The starting design was a 67-residue minibinder against a C-type lectin from Unionidae, or possibly one domain of it.

Target sequence: MKNIFAALGQYLTSWTSCSATCGYGTRTRYYYSSYQSEYCNDGCLNGGISRSSQCNCPAGTTGTCCDDILECASNPCQHGGTCIEMINRYNCSCTRRYIGPNCENDLIMEHDSACQFEFNRCFRIFRLHLDWYAAQDFCAKRNGRLAVVDTTEKQYFLETALKTLEIDEDSSEFWIGASSKGSVLQWVTGGTLVNTRWPPGVGAGFHGYGCVALSTHYNFMWTELYCTTNSSYFICEEGVDPIESSLG

Starting binder sequence: MKNPYEIFAEVLEEVTKAHGLSVKVSANPSFVFFKFKGPISDKEYRKIMKESNKELRKRRKEQAAKQ

This is the structural model for those sequences.
């Protein structure tokens, strides 16, 4: 079908390209002894469909060419959060009760605490699913940090506390405050990992995933998970108020 | 004679109840475990903990005086 018009000579020519690269325009052809003109819209983006020289934009897009993406159109902010359009992204302004990039985490929750007053510390155990960085930030906003499990005593205490909670799901993880910097795992306090609790057959050192958790599958021994593509429960460590000599 | 964690468990239950909340507490000679029932803010948590520690000190002094 290269040139049906060649048989007609100058009576009918192919349409010109649309006058607009984006949005509606016009195109013309010679038809017998006159120009024909029609509207066109060849520049519809983001799945827009040209209709009568205009783009019909799918939900979540706008603009003459459907070239403006409405990041908030999917209603990504949960629990009454307010979505704020930004250049090529959105931001959620969450109500007081919720946190997370989409306000998905409910701050009204039960949590468990295990305290050793002679060591001036409490572990707060949160059953919210956050990635490692969000969990660290959560703890930091509460004047704590992800648990630094740098002694055998802390590890044993956490194992005992977690077993007392009767957490017997087959596969649950609890972030602790160790992550990779370069190819080396470090505590959030900057120390290298010592007194580690890896499962039998797992060598010491960096295993390539980047963040560390306690695992119910391994009887609360350590596992390494991806810091951002995995989400997990977590343990915050914080000091208690000073408990005076009355404890002896 | 009660160990300090048992005293704290009793104190925490009383203080928590005074704030209109409920807590489940378990204690042994090495630690105390507790779980607040229902929603609690960080401000309220710290207020309850601070009040509980103050009352614990008071009761420990009273216990020592009875020796």
């Amino acid at each position: 079908m290269k040139n049906i018009f060649a048989a007609l000579g100058q009576y009918l020519t192919s349409w010109t390209s649309c006058s607009a690269t984006c949005g509606y325009g016009t195109r013309t052809r010679y038809y017998y002894s006159s120009y024909q003109s029609e509207y066109c819209n060849d520049g519809c983006l983001n799945g827009g469909i040209s209709r009568s020289s205009q783009c019909n934009c799918p939900a979540g897009t706008t603009g003459t060419c459907c070239d403006d993406i409405l990041e908030c159109a999917s209603n990504p902010c949960q629990h009454g959060g307010t979505c704020i359009e930004m250049i090529n992204r959105y931001n959620c302004s969450c109500t007081r009760r919720y946190i997370g990039p989409n306000c998905e985490n409910d701050l009204i929750m039960e949590h468990d605490s295990a305290c050793q007053f002679e060591f001036n510390r409490c572990f707060r155990i949160f059953r919210l699913h956050l990635d490692w960085y969000a969990a660290q930030d959560f703890c930091a906003k509460r004047n704590g940090r992800l648990a630094v499990v740098d002694t055998t005593e802390k590890q044993y205490f956490l194992e005992t506390a977690l077993k007392t909670l009767e957490i017997d799901e087959d596969s649950s993880e609890f972030w602790i405050g160790a992550s990779s910097k370069g190819s080396v795992l470090q505590w959030v306090t900057g120390g290298t990992l010592v007194n580690t609790r890896w499962p039998p057959g797992v060598g010491a050192g960096f295993h390539g995933y980047g963040c560390v958790a306690l695992s119910t599958h391994y009887n609360f021994m350590w596992t390494e998970l991806y810091c951002t593509t995995n989400s997990s429960y977590f343990i915050c460590e914080e000091g208690v108020d000073p408990i005076e000599s009355s404890l002896g | 004679m009660k160990n300090p964690y048992e005293i704290f468990a009793e104190v925490l239950e009383e203080v928590t109840k005074a704030h209109g909340l409920s807590v489940k507490v378990s204690a042994n000679p090495s630690f105390v475990f507790f779980k607040f029932k229902g929603p609690i803010s960080d401000k309220e948590y710290r207020k309850i903990m601070k009040e509980s520690n103050k009352e614990l000190r008071k009761r420990r002094k009273e216990q020592a005086a009875k020796q």

All structures and binding outcomes here were computed, and none was tested by experiment.

The binder's second strand paired with a target strand, with backbone hydrogen bonds from V32 and F34 to target C115 and S113. Binder F31 and F33 leaned on the target's helical residues F157, T164 and L165, while Y5 and F8 of the first helix met target F117. The second helix ran from target R124 and R142, held by binder D42, to the target's C-terminal stretch around L247. This design was the first baseline.

## F34W and R60L

Binder F34 lay against target S113 and C115, and binder R60 hydrogen-bonded to the backbone of target S246 and L247. The predicted call for F34W with R60L was flat binding, so neither was kept. W34 preserved the strand contacts, while L60 only grazed the target, suggesting that the arginine's hydrogen bonds were dispensable.

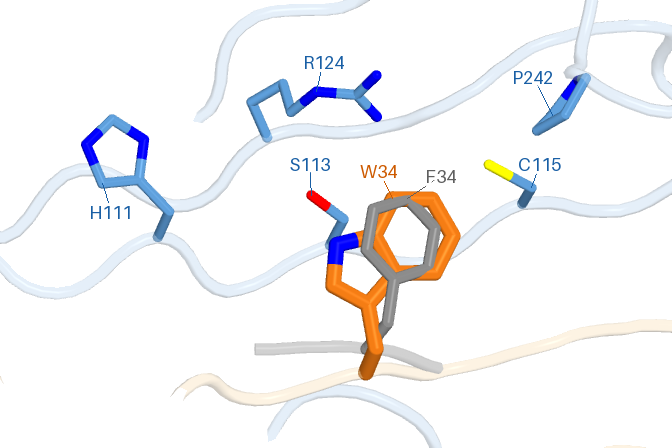
F34W beside target S113 and C115, with the old side chain gray, the new one orange and target residues blue. Throughout, dashed lines are the polar contacts of just the one model drawn; some don't hold up in repeat predictions, and the text doesn't count them.

## D42K and R46P

In the binder's second helix, D42 formed salt bridges with target R124 and R142, and R46 with target E238. With D42K and R46P, the predicted outcome was a steep decline in binding. The mutant could not be placed reliably. Lysine probably repelled the arginines, and proline may have disrupted the helix.

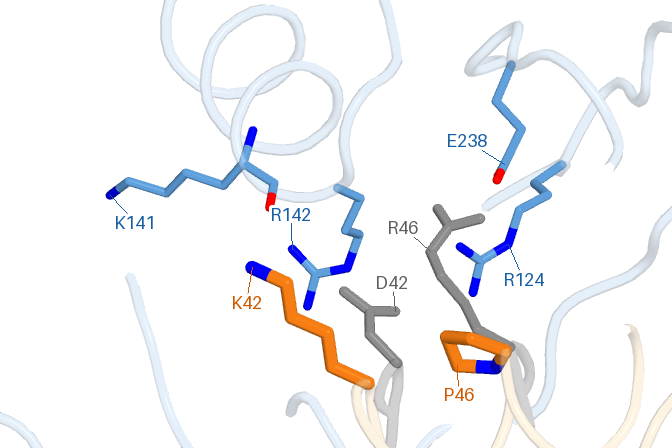
D42K and R46P laid onto the earlier pose, near target R124, R142 and E238.

## Y5H

Binder Y5 rested on target F117 and hydrogen-bonded to its backbone and to target E118. Introducing Y5H increased predicted affinity, and this mutant became the baseline. Histidine kept both F117 interactions without the E118 bond, and binder L56 now reached F117 too. The smaller ring may have let both helices settle around it.

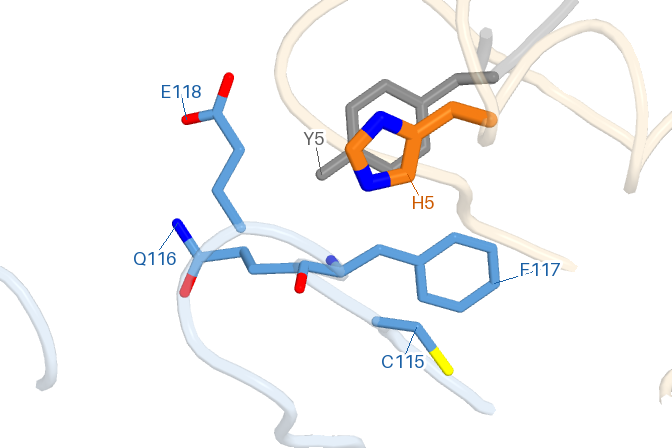
Y5H beside target Q116, F117 and E118.

## H5R and R60W

Binder H5 held target F117, while binder R60 by now only brushed target L247. In predicted binding, H5R with R60W was a large step backward. W60 lay against target I243 and L247, but R5 traded F117 for a salt bridge with target E118, and binder L56 also left F117. Losing that grip was a plausible cause, though the mutations were not separated.

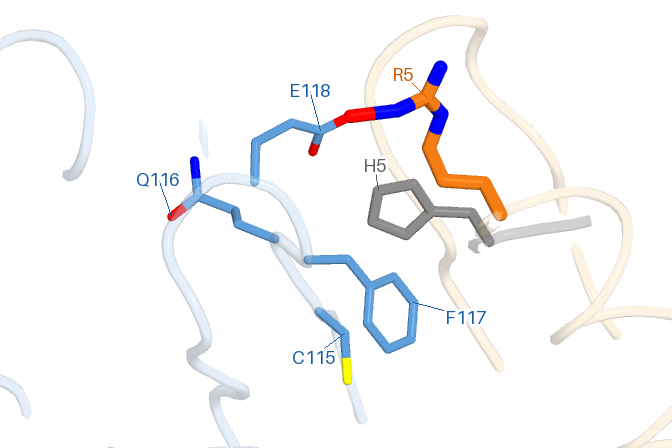
H5R beside target F117 and E118.

## F36S and D42P

Binder F36 shared a backbone hydrogen bond with target H111, and binder D42 bridged target R124 and R142. F36S with D42P left a much weaker predicted binder, with no dependable pose. Proline removed the acid and may have distorted the helix, while serine may have loosened the binder's fold.

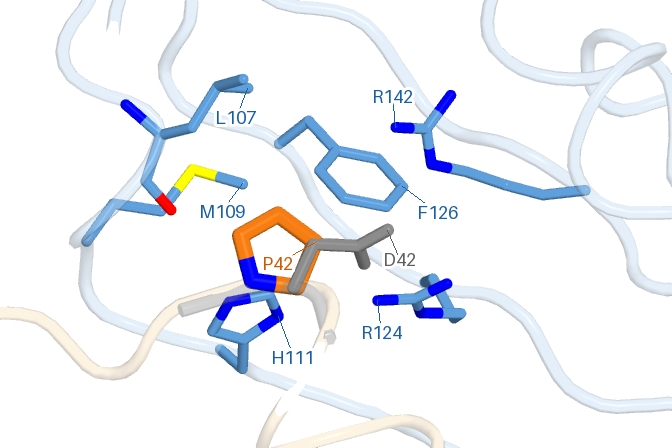
D42P laid onto the earlier pose, near target H111, R124 and R142.

## K35R and R60A

Binder K35 formed salt bridges with target E110 and D112 and hydrogen-bonded to the backbone of target L165; binder R60 hardly engaged. For K35R with R60A, predicted binding was up, and both entered the baseline. R35 kept both bridges and lay against E110, while A60 made only glancing contact. Binder H5 and S30 picked up target Q116. Arginine may have fitted the acidic pair better, but either mutation could have supplied the gain.

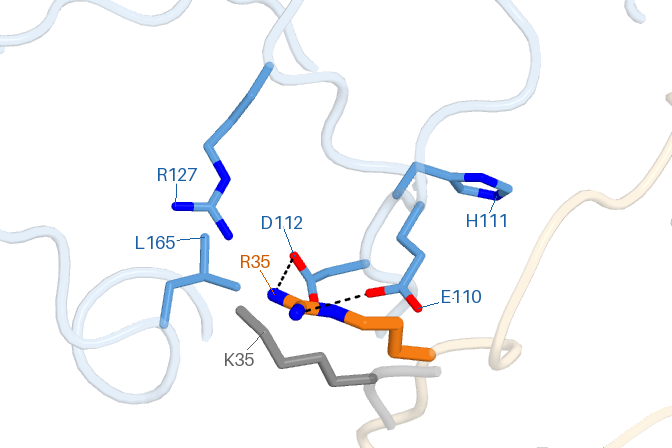
K35R beside target E110, D112 and R127.

## H5I and S30Q

Binder H5 touched target Q116 and F117, and S30, in a binder loop, had a backbone hydrogen bond to Q116. The computed outcome of H5I with S30Q was a sharp decline in binding. Both new residues merely skimmed the target, and binder L56 lost F117. Isoleucine's side chain could not reproduce histidine's hydrogen bond to the F117 backbone, which probably contributed.

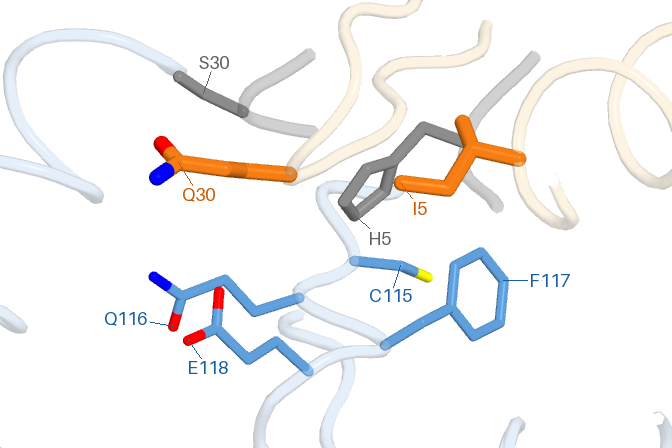
H5I and S30Q beside target Q116, F117 and E118.

## R35V

Binder R35 paired with target E110 and D112. Introducing R35V greatly decreased predicted affinity, and no trustworthy pose emerged. Valine generally suits strands, so the likely cause was the loss of a long, positive side chain facing the two acids.

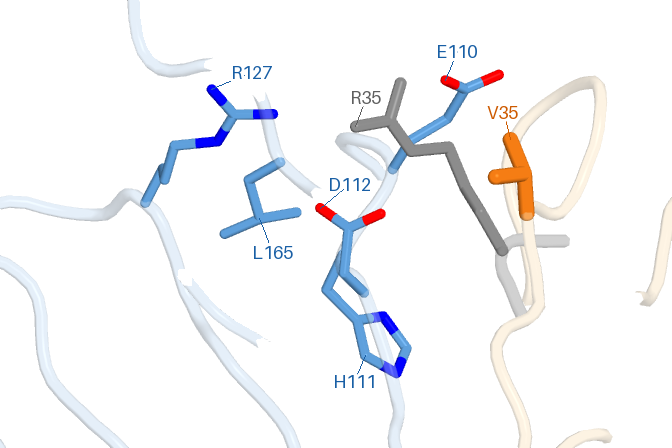
R35V laid onto the earlier pose, near target E110 and D112.

## L56Y

L56, on the binder's second helix, nestled against target F117 and I243. L56Y was a step backward in modelled binding. Tyrosine retained F117 but not I243, and neighbouring binder R57 stopped packing against target D241. The ring may have been too bulky for this spot.

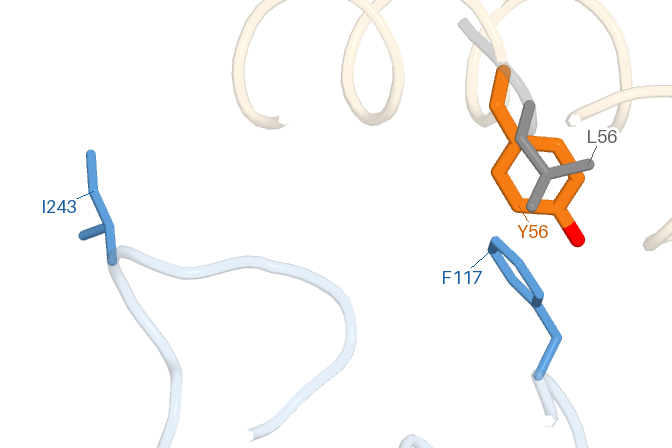
L56Y beside target F117 and I243.

## Q63V

Binder Q63, late in the second helix, had no lasting target contact. Q63V left an about equally good predicted binder and was not kept. Valine reached target L247, but this peripheral contact apparently added little.

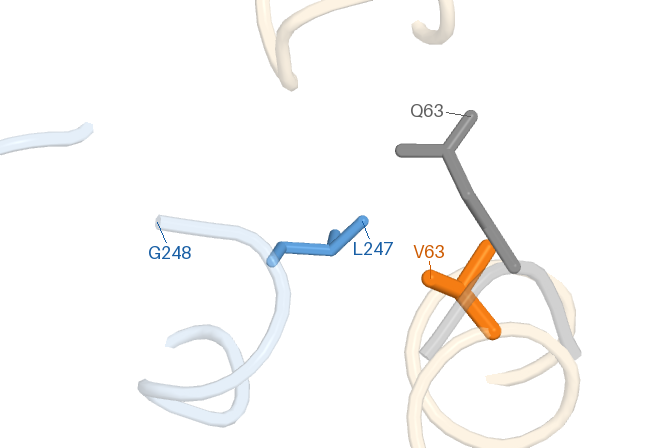
Q63V beside target L247 and G248.

## D42Y

Binder D42 still paired with target R124 and R142. For D42Y, predicted binding was far down. Tyrosine lay against R142, but both salt bridges were gone. As a lone mutation, it suggested that packing could not replace negative charge here.

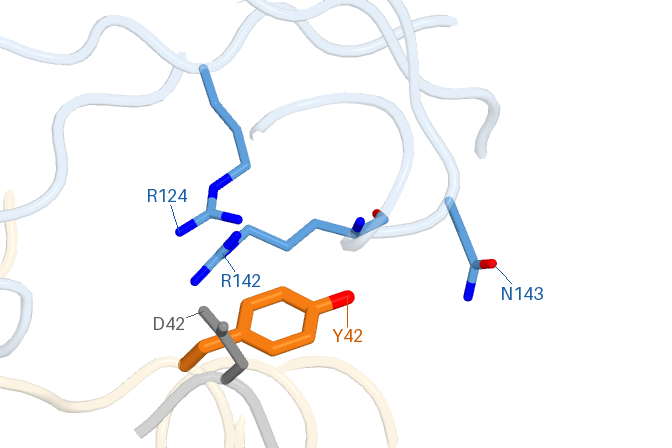
D42Y beside target R124, R142 and N143.

## F33G and R46G

Binder F33 touched target D112, T164 and L165, while binder R46 bridged target E238, close to the like-charged R124. The predicted outcome of F33G with R46G was essentially no change in binding, and the baseline stood. G33 made faint contact and G46 nothing steady, but binder F31 spread onto target A161 and T164. That shift, or relief of charge repulsion, may have offset the losses.

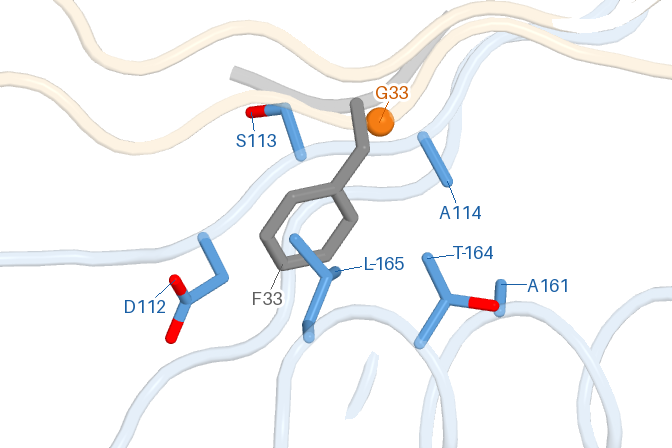
F33G beside target A114, T164 and L165.

## F33M and D42E

Binder F33 sat against target D112, T164 and L165, and binder D42 against the two target arginines. Introducing F33M with D42E increased predicted affinity, giving a new baseline. M33 contacted target A114, A161, T164 and L165, and E42 kept both salt bridges. Flexible methionine may have fitted this largely nonpolar patch better, or glutamate may have reached the arginines more easily; neither was tried alone.

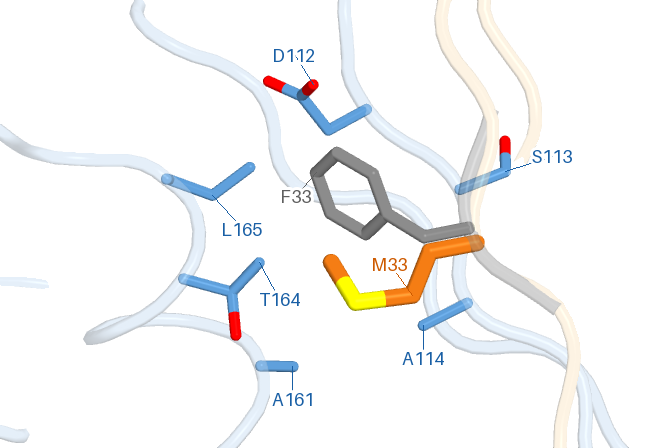
F33M beside target A114, A161, T164 and L165.

## P4K and M33I

Binder P4 touched target L247, and binder M33 covered the patch around target A161. In predicted binding, P4K with M33I was neither a gain nor a loss, and both were dropped. K4 met target F117, and I33 added target F157 and T160. Binder E42 lost its bridge to target R142, however, perhaps cancelling the extra packing.

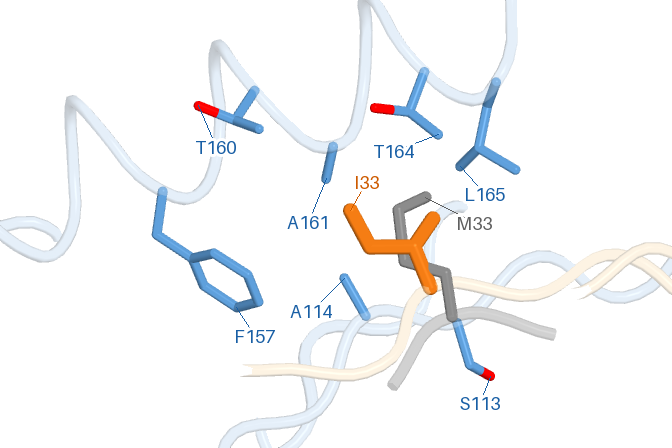
M33I beside target F157, T160, A161 and L165.

## V32L and E42D

Binder V32 paired with the backbone of target C115 and packed against C115 and F117; binder E42 bridged target R124 and R142. V32L with E42D left a weaker predicted binder. L32 kept the backbone bond and F117, but both it and binder F34 lost their packing on C115. D42 retained both bridges. Either a poorer strand fit or the shorter acid could have been responsible.

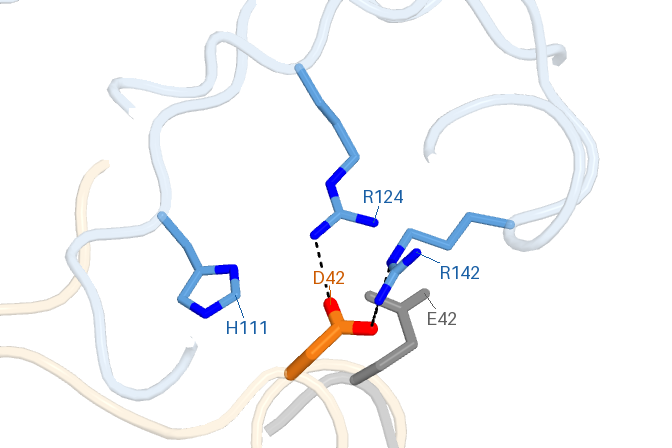
E42D beside target H111, R124 and R142.

## K43E

Binder K43, in the second helix, made no consistent target contact. The predicted call for K43E was flat binding, and it was not kept. Glutamate found no partner either, which probably explained why reversing the charge mattered so little.

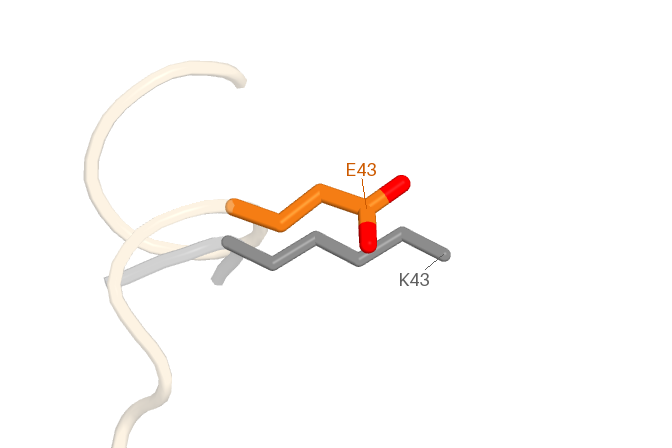
K43E, with no target residue near enough to draw.

## M33L and R35P

Binder M33 lay on the patch around target A161, and binder R35 bridged target E110 and D112. With M33L and R35P, the computed outcome was a severe decline in binding. No reliable pose was found. Proline removed the charge and probably disturbed the pairing strand, although leucine's share remained unknown.

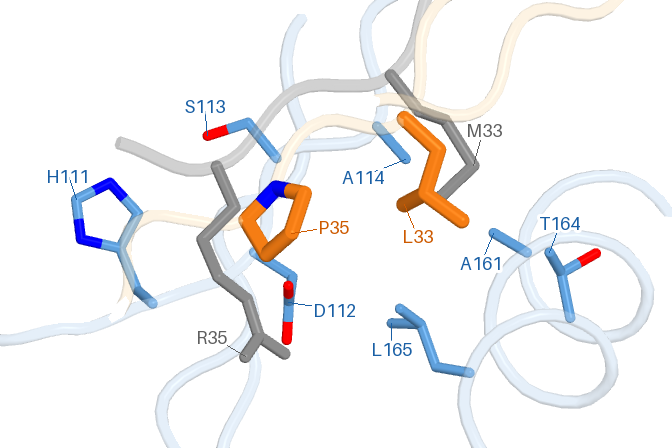
M33L and R35P laid onto the earlier pose, near target D112, A114 and L165.

## The final design and what the predictions favored

The best design carried Y5H, F33M, K35R, D42E and R60A. It was predicted to bind far better than the start, with a confidently modelled interface.

Final binder sequence: MKNPHEIFAEVLEEVTKAHGLSVKVSANPSFVMFRFKGPISEKEYRKIMKESNKELRKRAKEQAAKQ

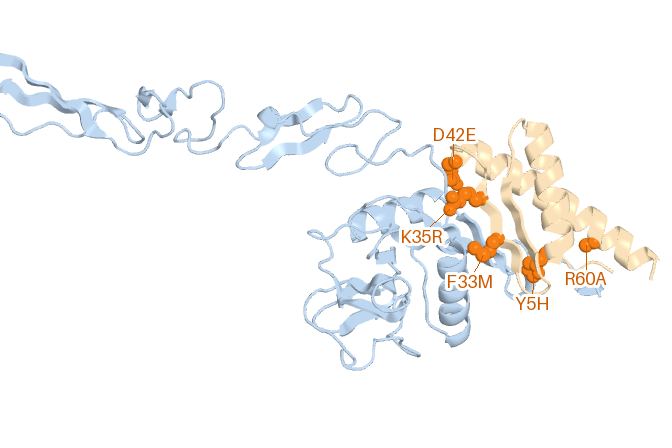
The final complex, with the target pale blue, the binder pale orange and side chains that differ from the start as orange spheres.

The predictions favored a binder strand paired with target S113 and C115 through F34 and V32, supported by complementary charges. Binder position 35 called for a long, positive side chain facing target E110 and D112, and position 42 for an acid facing target R124 and R142. Arginine and glutamate filled these roles in the best design, though each arrived with another mutation.

Around target F117, the preferred arrangement was histidine at binder position 5, supplying packing and a hydrogen bond to the target backbone, with leucine at 56. Methionine at binder position 33 suited the patch around target A161, although mutants with glycine or isoleucine there matched their baselines. Binder positions 43, 60 and 63 appeared to matter little.

The predictions argued against removing either key charge or putting tyrosine at 56. With less certainty, because these mutations came in pairs, they also disfavored arginine or isoleucine at 5, leucine at 32, and proline within the pairing strand or the second helix.